The target is an SGNH hydrolase-type esterase domain-containing protein from Pseudomonadota.

Target sequence: MRCSLGWLLALALWTQAAPAAERPTLLVMGDSLSAAYGIEADAGWVSLLQARLDGKARVVNASISGETSSGGAARLPELLGQHAPDIVLLELGGNDGLRGLPPGQFQANMRRMVEASQEAGAEVLLLGIDIPPNYGQAYRDAFTGVYHRLADDYDLPLVPFLLEGVALEETLMQDDGIHPTAAAQPVILENVWPTLTPLLEENGLALAEAKG

Starting minibinder: GMTNKELDELEEKALEVVENSDYDDKDSDDGVKLAQILGKVAEEYKHNPEFHPILDKALGKLSKVAMSGLTQEEKKEEMIKIVRDFFEKVKALN

Co-folded model of the target and the binder:
């Protein structure tokens, strides 16, 4: 029977043909530094990232100003289910540090988010921050040590200091001394980009030669 | 949220830290102690979008004063103003 054979062949062709790979999804799980706090949304470094990717990847910005690692850990499981990201950019801890929260609690919350992301099949890129020197060296070392410990324990790429070249430049910081200006956002993107590009390539992006 | 009485009690603790701080000791934990007191209101106000800018601005101003070239007495005076302004603004959310 020609109809029955045609159906079997069509089904076999569909099951043998790999569909075209979907473009990867990046989930940005961050705070005010990734939520464009105090600047126009289109000027934010996550928006600049989306523009640079030029539709070759989908960027979901789930960042919330004021978010802590505790709040992030509570929200992330639902976001992982909703978006099924290939890469999670984890930019939390600034509010934990600024509020003087226990580094052990910060580490535990970050560990949960890393594990949940990896269990969902995502690669994790850690975006580290520092805190103001007036908090004392012991607290600062314990805090920043969390990022390095997580990167080592889970074999994660790490941007050690997101605000490198920004935090000490008064013209690149808002009047609160915490949040970068719009002019700082391209520098922030360049701090992330070299560590992000290998992950993008592993997820099927062909990136621009030599210029990028 | 917090009651104004609870906020007044935290304000008194914050002002005590400012008064007793050693601003010449760069390794002191006085800055994180102050931040911890101000941060205690965050859990009670976390769902109020007006709160986060109030806290962030206060913490940023405190850090800027701490790292300035001001004298120890000038730092204390400026930090008292910042702490009082913070608690006044938080009470206004109630």
């Amino acid at each position: 029977m020609r109809c029955s054979l045609g159906w079997l062949l069509a089904l076999a062709l569909w099951t043998q043909a790999a569909p075209a790979a979907e473009r990867p999804t990046l989930l940005v799980m961050g705070d005010s530094l990734s939520a464009a706090y105090g600047i126009e949304a289109d000027a934010g470094w996550v928006s600049l990232l989306q523009a640079r990717l030029d539709g070759k990847a989908r960027v979901v910005n789930a960042s919330i100003s004021g978010e802590t690692s505790s709040g992030g850990a509570a929200r992330l499981p639902e976001l992982l289910g909703q978006h099924a990201p290939d890469i999670v950019l984890l930019e939390l801890g600034g509010n934990d540090g600024l509020r003087g929260l226990p580094p052990g609690q910060f580490q535990a919350n970050m560990r949960r988010m890393v594990e949940a992301s990896q269990e969902a099949g995502a690669e994790v890129l850690l975006l580290g921050i520092d805190i103001p020197p007036n908090y004392g060296q012991a607290y600062r070392d314990a805090f920043t040590g969390v990022y390095h410990r997580l990167a080592d324990d889970y074999d994660l790429p790490l941007v050690p200091f997101l605000l490198e070249g920004v935090a000490l430049e008064e013209t690149l910081m808002q009047d609160d001394g915490i949040h970068p200006t719009a002019a700082a956002q391209p520098v922030i993107l360049e701090n992330v980009w070299p560590t992000l590009t290998p992950l993008l390539e592993e997820n099927g992006l062909a990136l621009a030669e030599a210029k990028g | 949220g917090m009651t104004n009485k609870e906020l007044d009690e935290l304000e008194e603790k914050a002002l005590e830290v400012v008064e007793n701080s050693d601003y010449d000791d760069k390794d002191s934990d006085d800055g994180v102690k102050l931040a911890q007191i101000l941060g205690k209101v965050a859990e009670e106000y976390k769902h109020n979008p007006e709160f986060h800018p109030i806290l962030d601005k206060a913490l940023g101003k405190l850090s800027k004063v701490a790292m300035s070239g001001l004298t120890q007495e000038e730092k204390k005076e400026e930090m008292i103003k910042i702490v009082r302004d913070f608690f006044e603004k938080v009470k206004a959310l109630n």

All structures and binding effects here are computed rather than measured, and they may be mistaken.

The first variant makes the swap D56→Y in the binder's helix 3, where the aspartate rests against the target's H179. The modelled interaction gets stronger, and this design becomes the template for further swaps. The tyrosine keeps H179, reaches the target's Y37, D176 and I178, and hydrogen bonds to N95 and the backbone of G66. Its ring probably fills space among these loops while offering a polar tip.

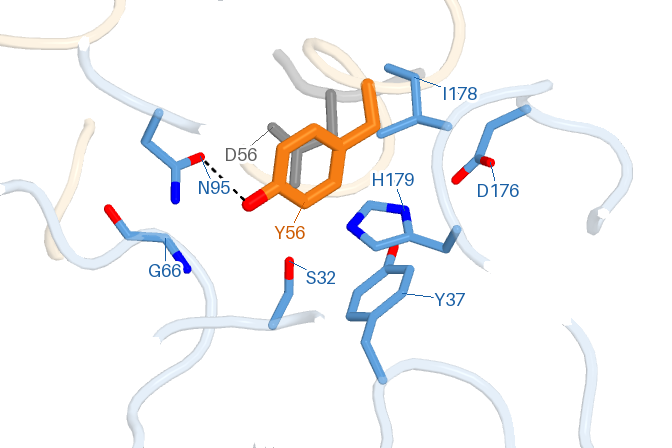
D56→Y, with the old side chain gray, the new one orange, and target residues including Y37, N95, I178 and H179 blue. Only one of the repeated predictions is pictured each time, with dashes for its possible hydrogen bonds; the text counts only contacts that most of the models share.

In helix 2, G31→A replaces a glycine whose backbone hydrogen bonds to that of the target's N134. The calculation disfavors it. The alanine only grazes N134 and Y135, and although binder A35 gains target R99, binder V32 and L59 lose target Y135 and L98, respectively. Even a methyl group seems to disturb this close approach, so glycine stays.

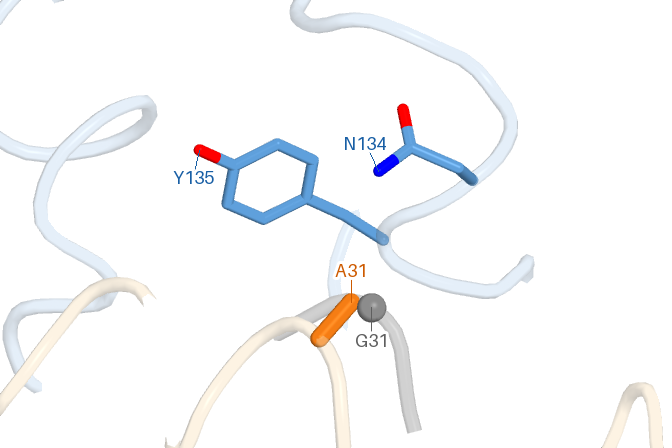
G31→A beside the target's N134 and Y135.

D27→L and D29→F come together, replacing a loop aspartate that brushes the target's G136 and Q137 and a helix 2 aspartate that brushes Y135. The pair is expected to reduce affinity sharply and is dropped. Both new side chains lightly touch target N134, and the leucine also P133. Binder A35 gains target R99 while binder S63 loses target P132, suggesting a shifted pose that cannot be assigned to either swap alone.

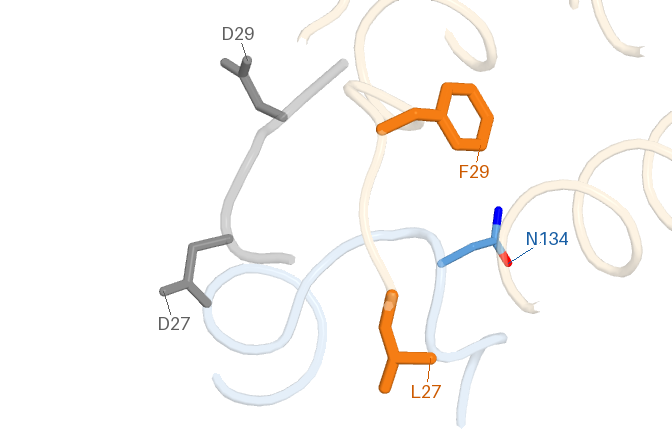
D27→L and D29→F near the target's N134, with the old binder laid onto the new pose.

Y56→R exchanges the tyrosine lying among the target's Y37, D176, I178 and H179. By the model, this variant is far less likely to bind, and it has no reliable placement on the target. A flexible, charged chain apparently cannot stand in for the ring, even with D176 nearby. The template keeps its tyrosine.

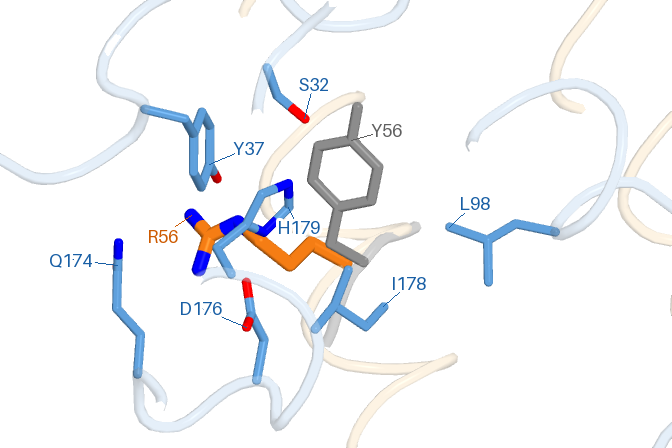
Y56→R laid onto the template's pose, with target residues including Y37, D176, I178 and H179.

Another variant combines Y56→L, at that same site, with Q36→N in helix 2, where glutamine contacts the target's G100 and hydrogen bonds to its backbone. The modelled interaction gets much weaker, and neither swap is kept. Asparagine retains only the hydrogen bond, and leucine contacts only target H179. Losing the tyrosine's network is the likely cause, though the two effects are not separated.

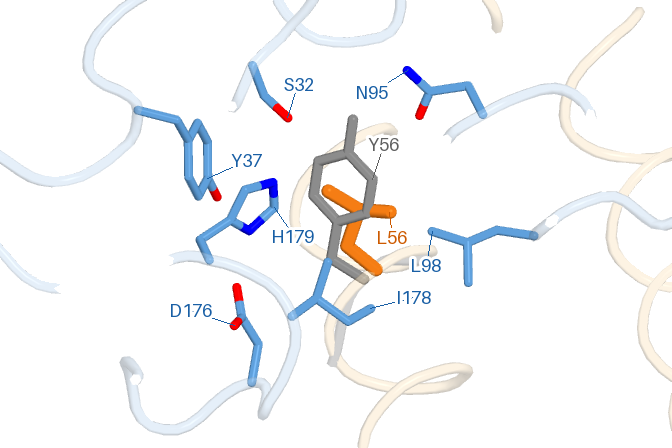
Y56→L among target residues including Y37, N95, I178 and H179.

A42→G removes a helix 2 methyl group that sits against the target's R99. This is computed to be unfavorable, so alanine remains. Glycine hardly reaches R99, and the cost plausibly comes from the lost contact, a more flexible helix, or both.

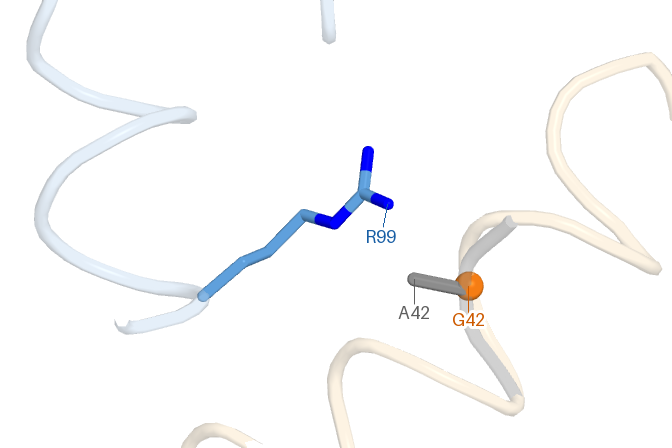
A42→G next to the target's R99.

G31→I puts a branched side chain on the binder residue that pairs its backbone with the target's N134. A large drop in affinity is expected, and the model cannot settle on a bound arrangement. Taken with the alanine result, this suggests that the two backbones come too close to leave room for a side chain. Glycine is retained.

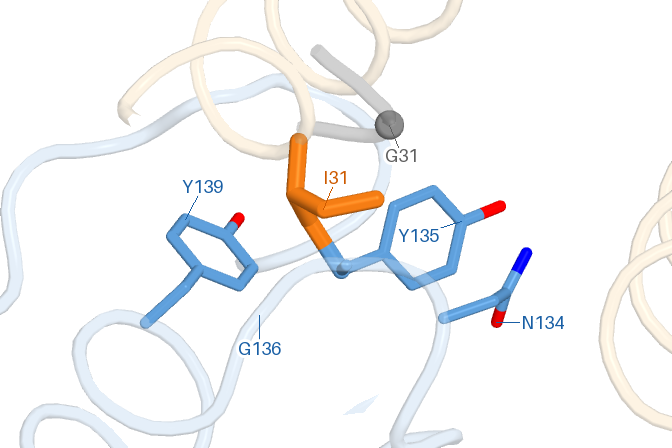
G31→I laid onto the template's pose, with the target's N134, Y135, G136 and Y139.

Y23→F and K46→D alter two binder loop residues, neither in steady contact with the target. Together they are expected to enhance affinity, and both enter the template. F23 still makes no lasting contact, but D46 forms a salt bridge with target R99, replacing one from binder E43. Reversing the charge beside an arginine is the natural explanation, although no variant isolates it.

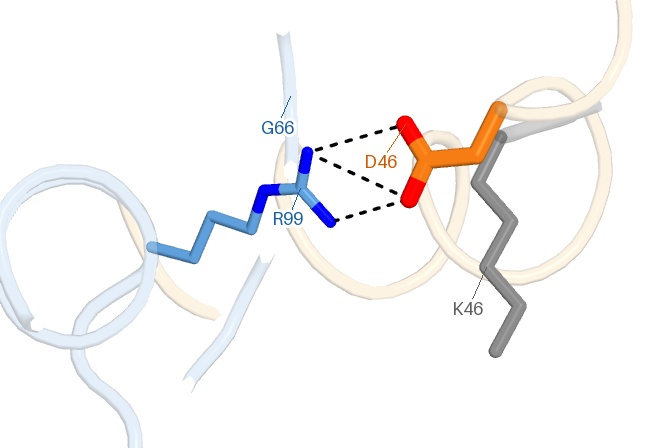
K46→D with the target's G66 and R99.

Q36→E turns the amide that touches and hydrogen bonds to the target's G100 into a carboxylate. The modelled interaction is essentially unchanged, and glutamine stays. Glutamate still lies against G100 but gives up the hydrogen bond, so the fit of a side chain this size may matter more than the bond itself.

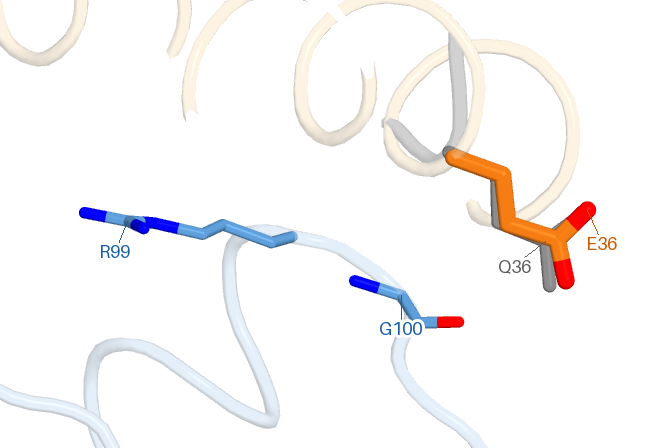
Q36→E beside the target's R99 and G100.

With A42→R, a long, basic side chain replaces the methyl group resting on the target's R99. The calculation strongly disfavors the swap, and it is discarded. The arginine gains a hydrogen bond to target N95 and still contacts R99, but it brings two positive charges together, and binder D46 loses its salt bridge to R99. Repulsion and the broken ion pair probably outweigh the new bond.

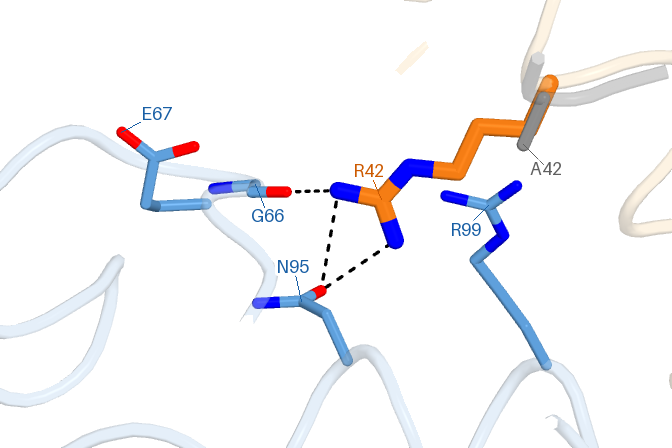
A42→R with the target's G66, E67, N95 and R99.

Q36→W places an indole where glutamine meets the target's G100 and bonds to its backbone. By the model, the variant is less likely to bind, so the template stands. Tryptophan only skims target R99 and G100. Unlike glutamate, it gives up the close contact as well as the hydrogen bond, perhaps because the rigid ring cannot lie against this stretch of backbone.

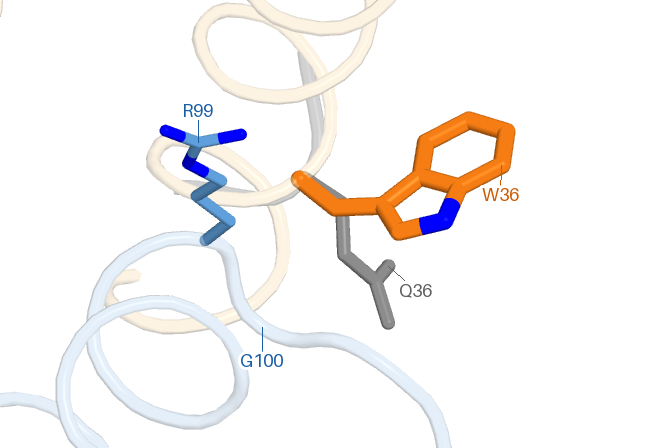
Q36→W near the target's R99 and G100.

In helix 3, L59→I moves the branch point of a side chain that leans on the target's L98. The calculation has no real preference, and leucine is kept. Isoleucine holds on to L98 and adds target I178 with no evident benefit, suggesting that either aliphatic shape serves this hydrophobic patch.

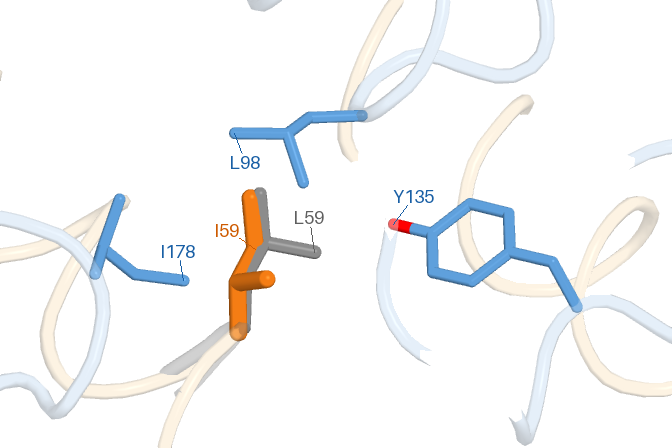
L59→I among the target's L98, Y135 and I178.

One turn earlier in that helix, L55→Y replaces a leucine at the fringe of the target's R99. This is computed to be favorable, and the tyrosine joins the template. It makes only glancing contact with target L98 and R99, which does not by itself explain the gain. Elsewhere, binder D46 picks up target G66, binder H52 target Y37, and binder Y56 target L98, while binder S63 loses target P132. The larger ring may act indirectly by adjusting how the binder sits.

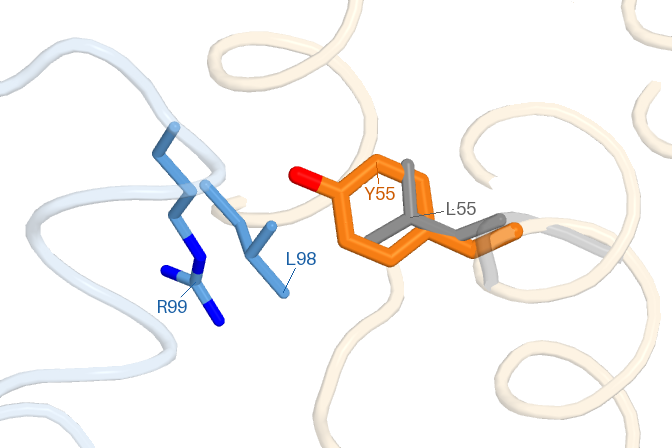
L55→Y next to the target's L98 and R99.

K26→R trades one basic residue for another in a binder loop, where lysine just reaches the target's G136 and Q137. Predicted affinity stays about level, and the swap is not adopted. Arginine has the same faint contacts, as seems reasonable for a conservative change at the edge of the interface.

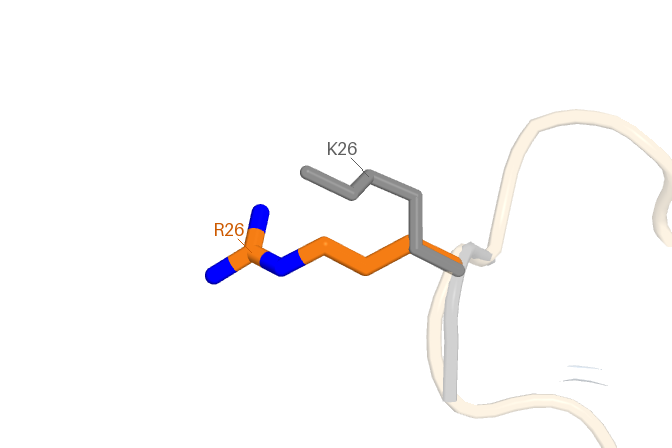
K26→R, with no target residue close enough to be drawn.

P53→V replaces a helix 3 proline that lightly touches the target's Y37. By the model, binding is about as likely as before, so proline remains. Valine grazes Y37 in the same way, while binder D46 and H52 lose their contacts with target G66 and Y37, respectively. Those contacts may therefore contribute little on their own.

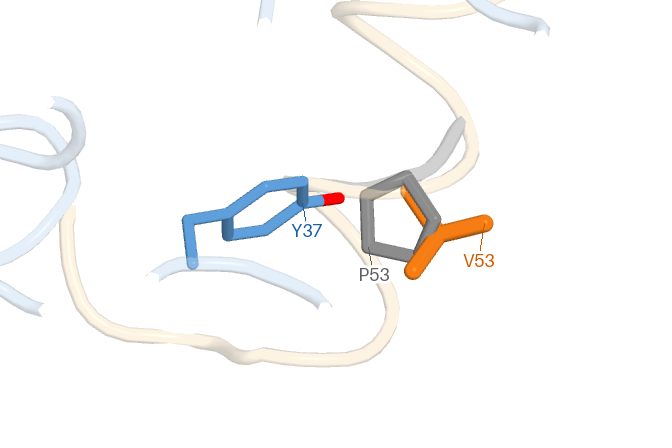
P53→V beside the target's Y37.

A35→K and Y55→T change a helix 2 alanine lying against the target's Y135 and the helix 3 tyrosine that skirts L98 and R99. The modelled interaction becomes far weaker, and both swaps are rejected. Lysine contacts target R99 instead of Y135, and threonine has no persistent contact. Binder Y56 also loses target L98, and binder M67 loses target N134. A positive charge near R99 and the removal of the ring at 55 could each do harm, but their shares are unknown.

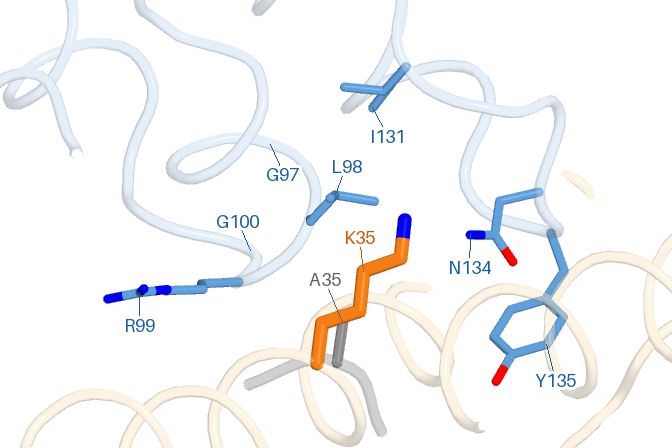
A35→K with target residues including L98, R99, N134 and Y135.

The best design overall carries Y23→F, K46→D, L55→Y and D56→Y. By the model it is far more likely to bind than the starting minibinder, and its interface is predicted with confidence.

Final sequence: GMTNKELDELEEKALEVVENSDFDDKDSDDGVKLAQILGKVAEEYDHNPEFHPIYYKALGKLSKVAMSGLTQEEKKEEMIKIVRDFFEKVKALN

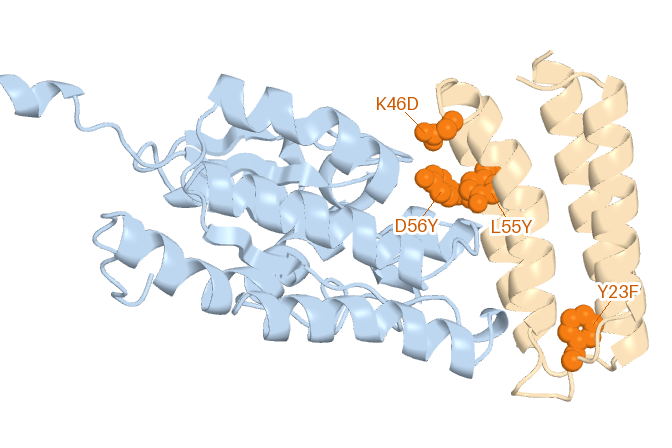
The whole final complex, with the target pale blue, the binder pale orange, and the side chains that differ from the start as orange spheres.

For this target, the predictions favor a binder anchored by tyrosine at 56, with its ring among the target's Y37, L98, D176, I178 and H179 and a hydrogen bond to N95. Aspartate and arginine fare worse there, as does leucine in a paired swap. Around the target's R99, they favor alanine at binder position 42, tyrosine at 55 and probably an acidic residue at 46. Position 31 calls for glycine, 36 accepts glutamine or glutamate against target G100, and 59 takes leucine or isoleucine against target L98. Binder V32 and A35 cover target Y135, while binder S63, A66 and M67 meet target N134, though none of these is tested alone.

The calculations argue against a side chain at 31, tryptophan at 36, glycine at 42, a hydrophobic pair in place of the aspartates at 27 and 29, and added positive charge near the target's R99.